Interviewer: What is the target, and where does the binder sit?

Designer: It is a WXG100 family type VII secretion target from Micromonospora, possibly one domain of the protein. The site runs along helices that present hydrophobic side chains alongside polar and charged ones. All structures and outcomes here are computational predictions, not experimental measurements.

Interviewer: The target sequence is: MASIEEVKAGINQFGQQTQQNVAQLRAVHQSLEQSLSMLRAVTAGTGHPAVGEAIARMEQVRAKLDEASQLAMGAVEATRQYASGF

The starting binder, a 94-residue miniprotein, is: SAAEEEGALKLKLTGLFLSIMIDPLAKNVKNPNLAATVLRAGAAEFVKPFGFSKKNKKIVKKMLKASVRKVRRIVAKNAGIDPEDVDEDEDEDD

Co-folded model of the target and the binder:
Amino acid sequence: MASIEEVKAGINQFGQQTQQNVAQLRAVHQSLEQSLSMLRAVTAGTGHPAVGEAIARMEQVRAKLDEASQLAMGAVEATRQYASGF
Amino acid sequence: SAAEEEGALKLKLTGLFLSIMIDPLAKNVKNPNLAATVLRAGAAEFVKPFGFSKKNKKIVKKMLKASVRKVRRIVAKNAGIDPEDVDEDEDEDD
Repeated sequence: MASIEEVKAGINQFGQQTQQNVAQLRAVHQSLEQSLSMLRAVTAGTGHPAVGEAIARMEQVRAKLDEASQLAMGAVEATRQYASGF
Repeated sequence: SAAEEEGALKLKLTGLFLSIMIDPLAKNVKNPNLAATVLRAGAAEFVKPFGFSKKNKKIVKKMLKASVRKVRRIVAKNAGIDPEDVDEDEDEDD
């Protein structure tokens, strides 16, 4: 059975780990912007619809990465708020 | 056929996506499991509307497995972790 102190420590560890992961994901998000710019430039003369779709899918992957980062930070805030009621 | 040619092009684009993802993940992620998770989730999102045949889904699965192993090994080498140890984590993610 976890004590209150053990629960609080677990929540703090979760928050620190999640913040580190989010920082890494945000860096990936930024690096992907550069990769997308290169892909757009390389394919600029191509009219094939599947290439346009692939670029759109890459943008959606970037958007989902940002969304996951925002949700993860929301989870950190919620668990800290929960712990504050001890 | 035109459907087969479209499927083949989408497979090539999926492979290109996986290749493009390796460097951003290897440069910015220190945890091999996080890198693998991002690549798997990104691939799922990338291929979502493509409607691959059963045959082509198997090819995508093989490409994804190979790319996940590659990115895990690179991230592990950067972190000083034995790459073989990280491959075992995939088998236990049920």

What does the binder substitution K30H do?

Designer: K30 is a loop residue whose backbone hydrogen-bonds to target Q24. Predicted affinity hardly changes, so lysine stays. Histidine adds contact with Q24 and keeps the bond, which probably needs no particular side chain.

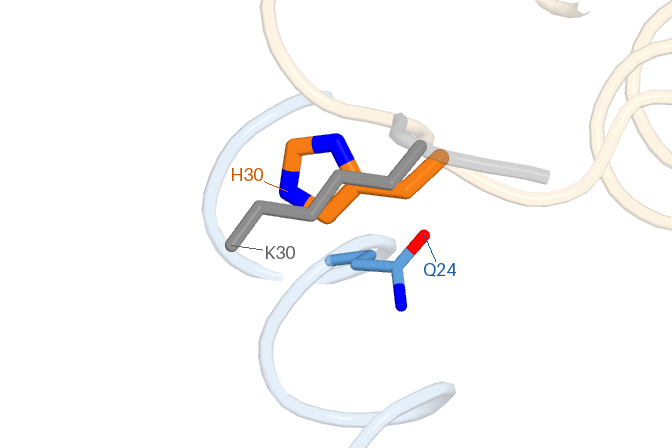
K30H beside target Q24, with the old side chain gray, the new one orange and target residues blue. Each close-up shows one of several predicted models, with close polar atoms joined by dashes; a bond that most other predictions lack is treated as absent in the text.

Interviewer: What about F17V together with L34F?

Designer: F17, in the binder's first helix, rests against target M58 and V61. L34, in the second, meets target N21 and L25. The mutant is a large predicted loss and is dropped. It cannot be placed reliably on the target. Valine may leave a gap and phenylalanine may crowd its neighbours, but their effects cannot be separated.

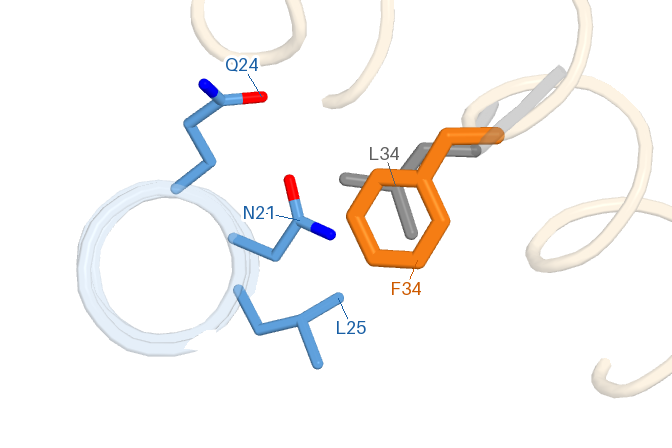
L34F with target N21, Q24 and L25.

Interviewer: And L34A with E45R?

Designer: Besides shortening L34, this replaces a second-helix glutamate that touches target Q60, V61 and K64 and makes a salt bridge and backbone hydrogen bond with target R57. Predicted affinity decreases sharply, and neither substitution is kept. No dependable binding arrangement emerges. Lost hydrophobic surface, a positive charge near target R57 and K64, or both could be responsible.

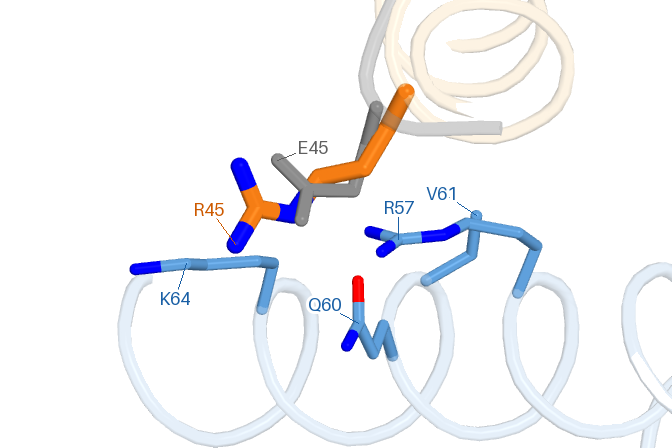
E45R with target R57, Q60, V61 and K64.

Interviewer: How does L25A fare?

Designer: The binder's L25 lies in the first helix, against target V28. Alanine is expected to reduce affinity, so leucine stays. The shorter side chain only grazes V28, while binder N28 loses contact with V28 and binder L34 with target L25. Leucine's bulk seems to seat this whole stretch.

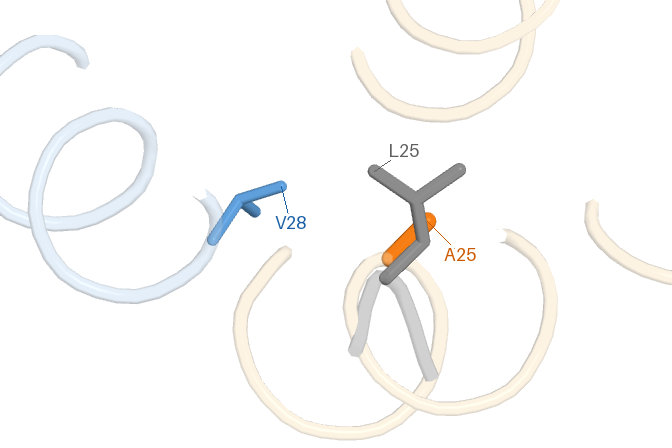
L25A beside target V28.

Interviewer: What happens with N31V and F50W?

Designer: Both are loop positions. N31 brushes target Q24, and F50 lies against target E53 and R57. Predicted affinity increases, making this the best design so far. V31 only skims target N21 and Q24, whereas W50 contacts target E53 and A54 and hydrogen-bonds to E53. The larger ring may fit more fully, though this mutant alone cannot assign the credit.

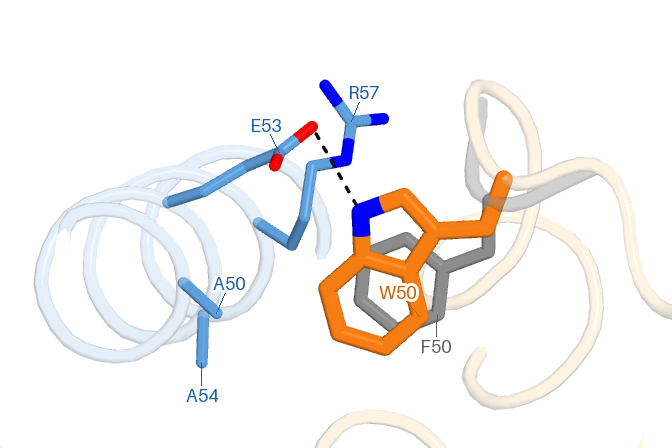
F50W with target A50, E53, A54 and R57.

Interviewer: Suppose W50F restores phenylalanine while V31 remains?

Designer: That removes the tryptophan from target E53 and A54. It is expected to hurt, so W50 stays, along with V31. Phenylalanine here makes close contact only with target R57, which suggests that tryptophan helps this design by reaching E53 and A54.

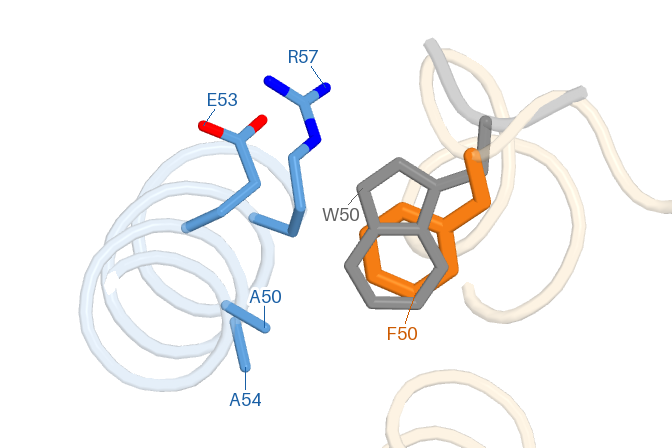
W50F with target A50, E53, A54 and R57.

Interviewer: What does K30R do?

Designer: It replaces the lysine whose backbone bonds to target Q24 with another positive residue. Predicted affinity is about the same, and K30 is retained. The bond survives, as one would expect of a backbone interaction. Binder L9 loses contact with target H48 at no evident cost.

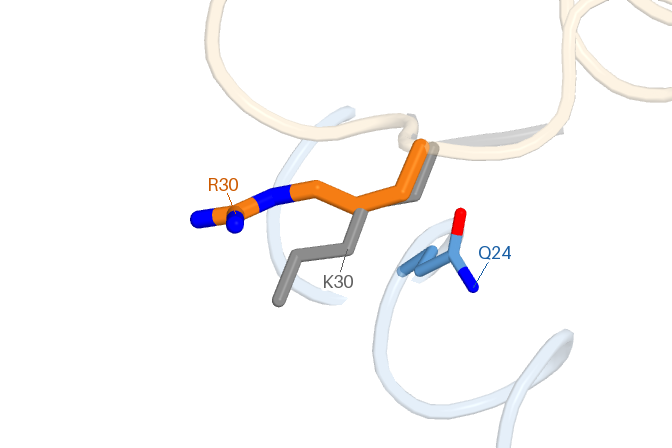
K30R beside target Q24.

Interviewer: And F46D?

Designer: F46, in the second helix, nestles against target A54, R57 and M58. The mutant is far less likely to bind, by the model, and is set aside. Its placement is too uncertain to describe new contacts. Aspartate is short and charged, so it probably cannot replace a ring covering alanine, methionine and the hydrocarbon part of arginine.

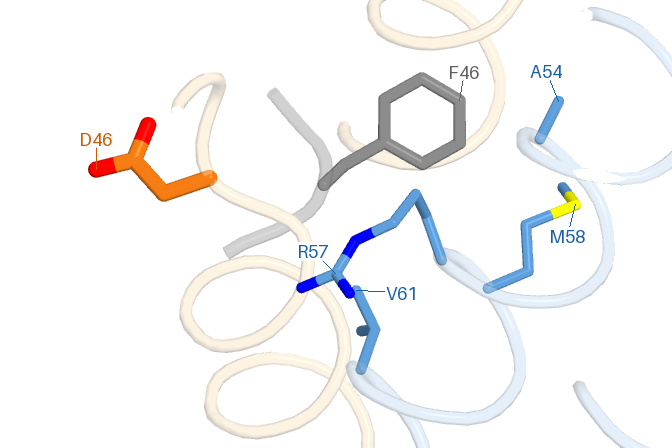
F46D, laid onto the earlier design's pose, with target A54, R57, M58 and V61.

Interviewer: What about P49G?

Designer: Binder P49 sits in the loop after the second helix, touching target R57. Glycine is expected to enhance affinity and joins the best design so far. It scarcely touches R57 itself, but the backbones of binder F46 and K48 now hydrogen-bond to that arginine, and binder W50 leans against it. Binder E45 gives up its salt bridge and backbone bond to R57. A more flexible loop plausibly settles around the arginine better.

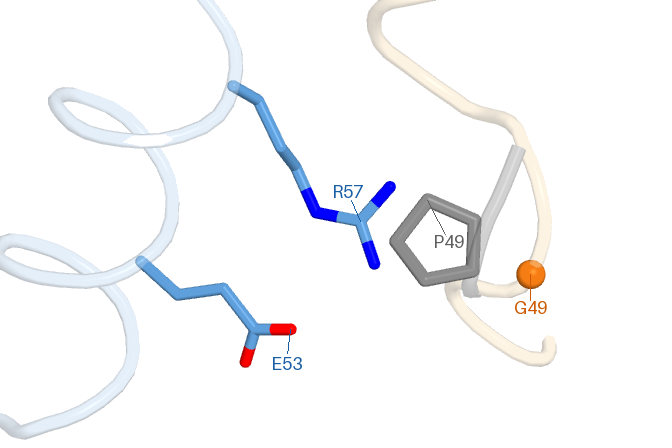
P49G with target E53 and R57.

Interviewer: How do L13R and N28S do together?

Designer: Both lie in the first helix, L13 against target A50, V51 and A54, and N28 against target A27 and V28. There is no clear predicted gain or loss, so neither is kept. R13 forms a salt bridge with target E53 and hydrogen-bonds to the backbone of target P49 and A50, while S28 bonds to the backbone of target A27. Losses elsewhere, including binder W50's packing against E53, may offset these additions.

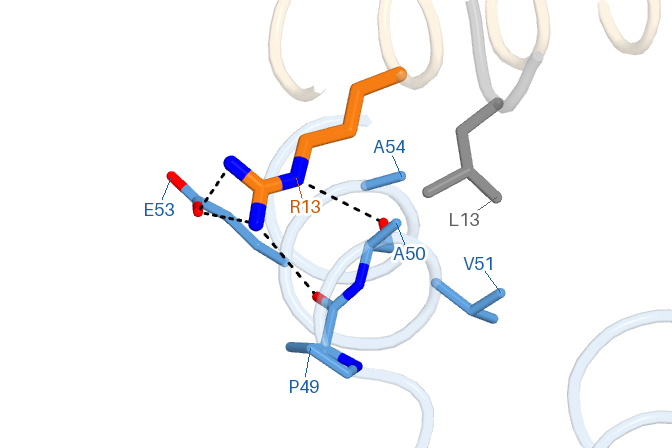
L13R with target P49, A50, V51, E53 and A54.

Interviewer: And K30H combined with F46E?

Designer: K30 has its backbone bond to target Q24, and F46 covers target A54, R57 and M58 while bonding to R57. This is expected to reduce affinity greatly, and the pair is dropped. H30 keeps its bond, but E46 hardly reaches the patch, and binder K48 loses its bond to R57. Since K30H alone was neutral earlier, losing the ring is the likely cause, even with a favourable charge near R57.

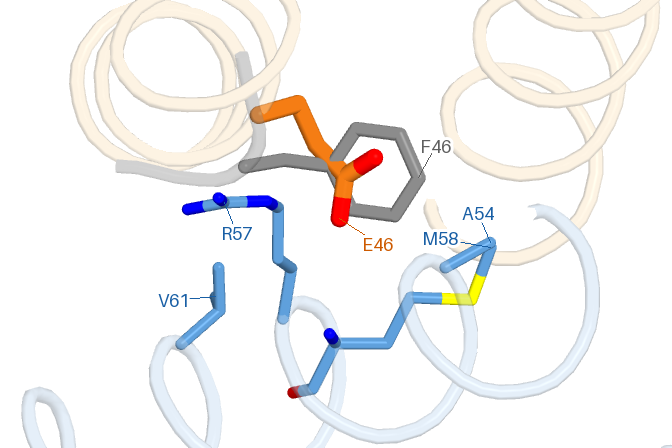
F46E with target A54, R57, M58 and V61.

Interviewer: What does P24A do?

Designer: P24 is within the first helix, against target S31. Alanine brings a predicted gain and is carried into the best design so far. It contacts target L32, while binder M21 reaches target V61 and binder N28 hydrogen-bonds to S31. Proline lacks the backbone hydrogen that a regular helix needs, so replacing it probably lets the helix lie better along the target.

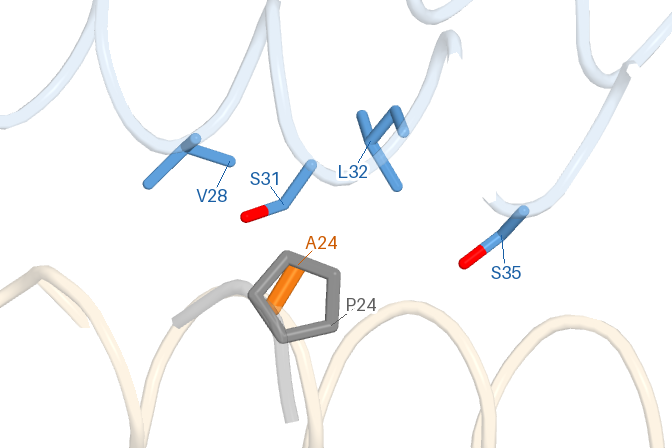
P24A with target V28, S31, L32 and S35.

Interviewer: And A24I at that same position?

Designer: The alanine touches target L32. With isoleucine, predicted affinity holds roughly steady, so A24 stays. I24 spans target V28, S31 and L32, but binder L16 loses target L39 and binder M21 loses target V61. Being free of proline may matter more here than size.

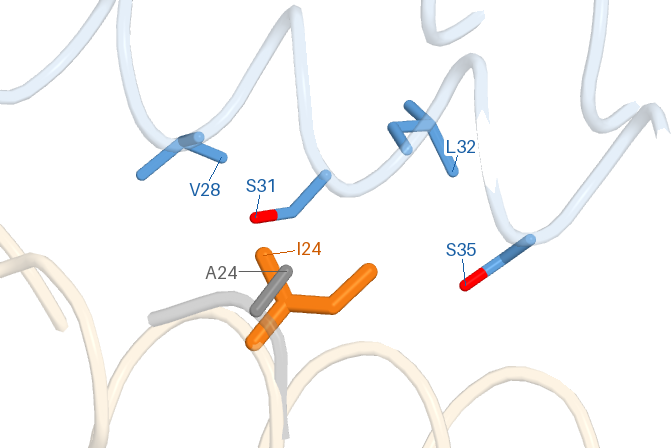
A24I with target V28, S31, L32 and S35.

Interviewer: What does W50F do in the present design?

Designer: W50 now lies against target E53, A54 and R57 and hydrogen-bonds to E53. This time the mutant is about as likely to bind, by the model, and W50 remains. Phenylalanine loses the bond but reaches the same residues, which it did not do before. The intervening substitutions, perhaps the neighbouring glycine especially, seem to let either ring fit.

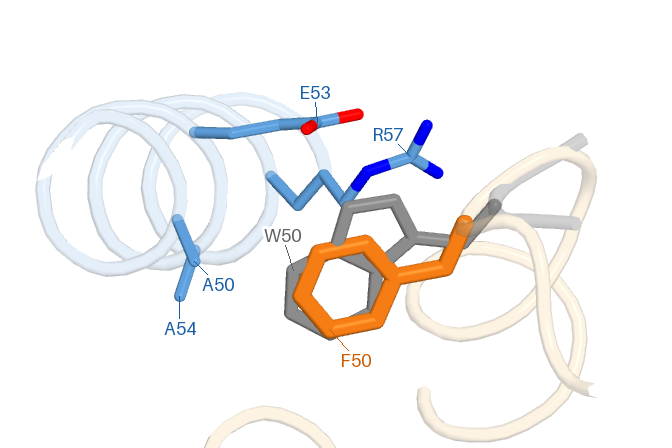
W50F with target A50, E53, A54 and R57.

Interviewer: How about N28H?

Designer: N28 touches target A27 and V28 and hydrogen-bonds to target S31. Histidine is expected neither to help nor to hurt, and is not adopted. It keeps the A27 and V28 contacts without the bond, suggesting that the bond contributes little.

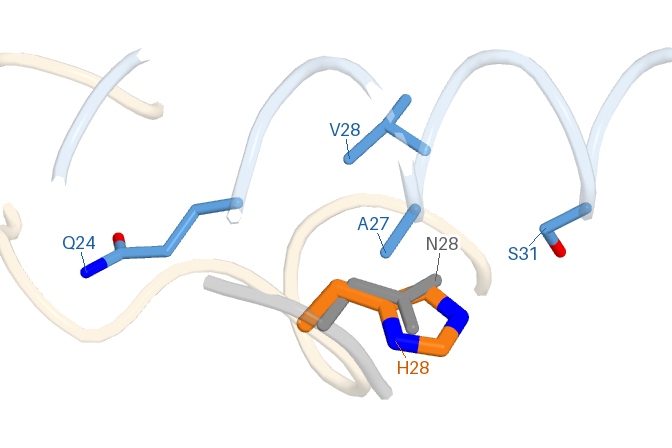
N28H with target Q24, A27, V28 and S31.

Interviewer: What happens with F46Y and W50F together?

Designer: Between them, F46 and W50 cover target E53, A54, R57 and M58. Predicted affinity is essentially unchanged, and the best design so far stands. Y46 preserves the old contacts, including the backbone bond to R57, and F50 lacks only the bond to E53. Aromatic coverage appears to count for more than the exact ring.

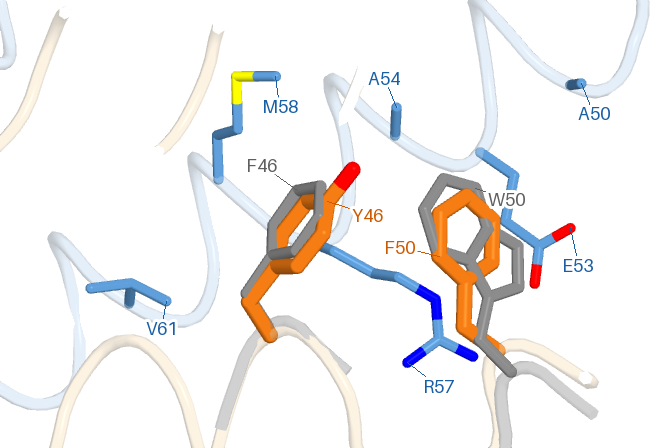
F46Y and W50F with target A50, E53, A54, R57, M58 and V61.

Interviewer: And N28Q?

Designer: This lengthens the amide side chain that meets target A27 and V28 and bonds to target S31. Little change in affinity is expected, so N28 stays. Like histidine, glutamine keeps the packing and drops the bond, which again looks dispensable.

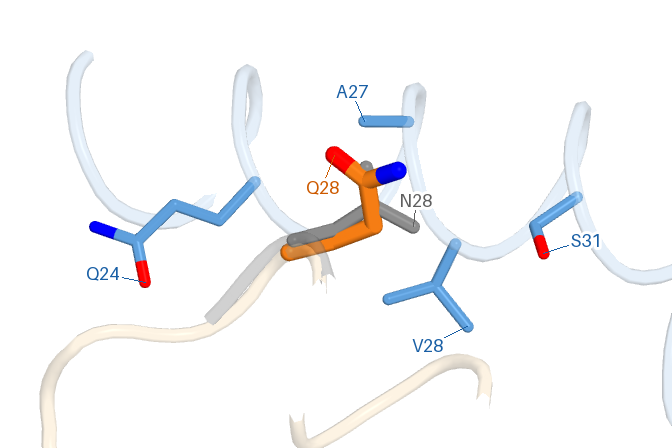
N28Q with target Q24, A27, V28 and S31.

Interviewer: What about L34I with G42I?

Designer: Both are in the second helix, where L34 meets target N21 and L25, and G42 lightly brushes target V61. Predicted affinity decreases, and neither is kept. I42 presses against V61, but I34 retains only a faint contact with N21. Binder L16, M21 and A24 also lose their contacts with target L39, V61 and L32, respectively. Altered branching at 34 or added bulk at 42 could be shifting the helices, and this pair does not tell us which.

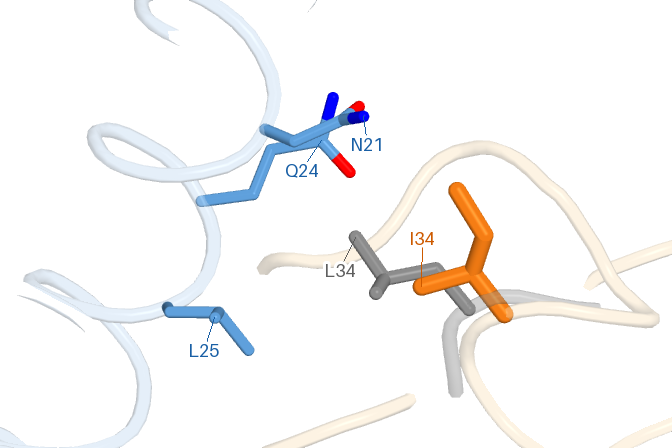
L34I with target N21, Q24 and L25.

Interviewer: Which design is best overall?

Designer: The one carrying P24A, N31V, P49G and F50W, a large predicted gain over the start with a confidently modelled interface. Its sequence is: SAAEEEGALKLKLTGLFLSIMIDALAKNVKVPNLAATVLRAGAAEFVKGWGFSKKNKKIVKKMLKASVRKVRRIVAKNAGIDPEDVDEDEDEDD

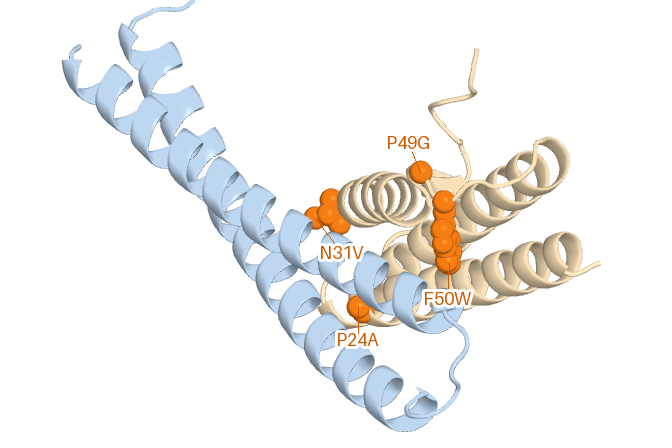
The whole final complex, with the target pale blue, the binder pale orange and side chains that differ from the start as orange spheres.

Interviewer: So what does this target want from a binder?

Designer: The predictions favor a long hydrophobic face on the first helix. Binder L9 and L13 cover the region around target A50, while binder L16, F17, I20 and M21 meet target L32, L39, M58 and V61. Binder position 24 accepts alanine or isoleucine, and position 25 prefers leucine to alanine against target V28. Leucine is the safest choice at binder 34, although it never changes alone.

Around target R57, they favor an aromatic ring at binder 46, glycine at 49 and another ring at 50, with the binder's backbone hydrogen-bonding to the arginine. Tryptophan is the more dependable ring at 50. Binder positions 28 and 30 tolerate several polar side chains, and extra hydrogen bonds or salt bridges need not raise predicted affinity. The things to avoid, by these predictions, are proline at binder 24 or 49, trimming binder L25 to alanine and, above all, an acidic side chain at binder 46.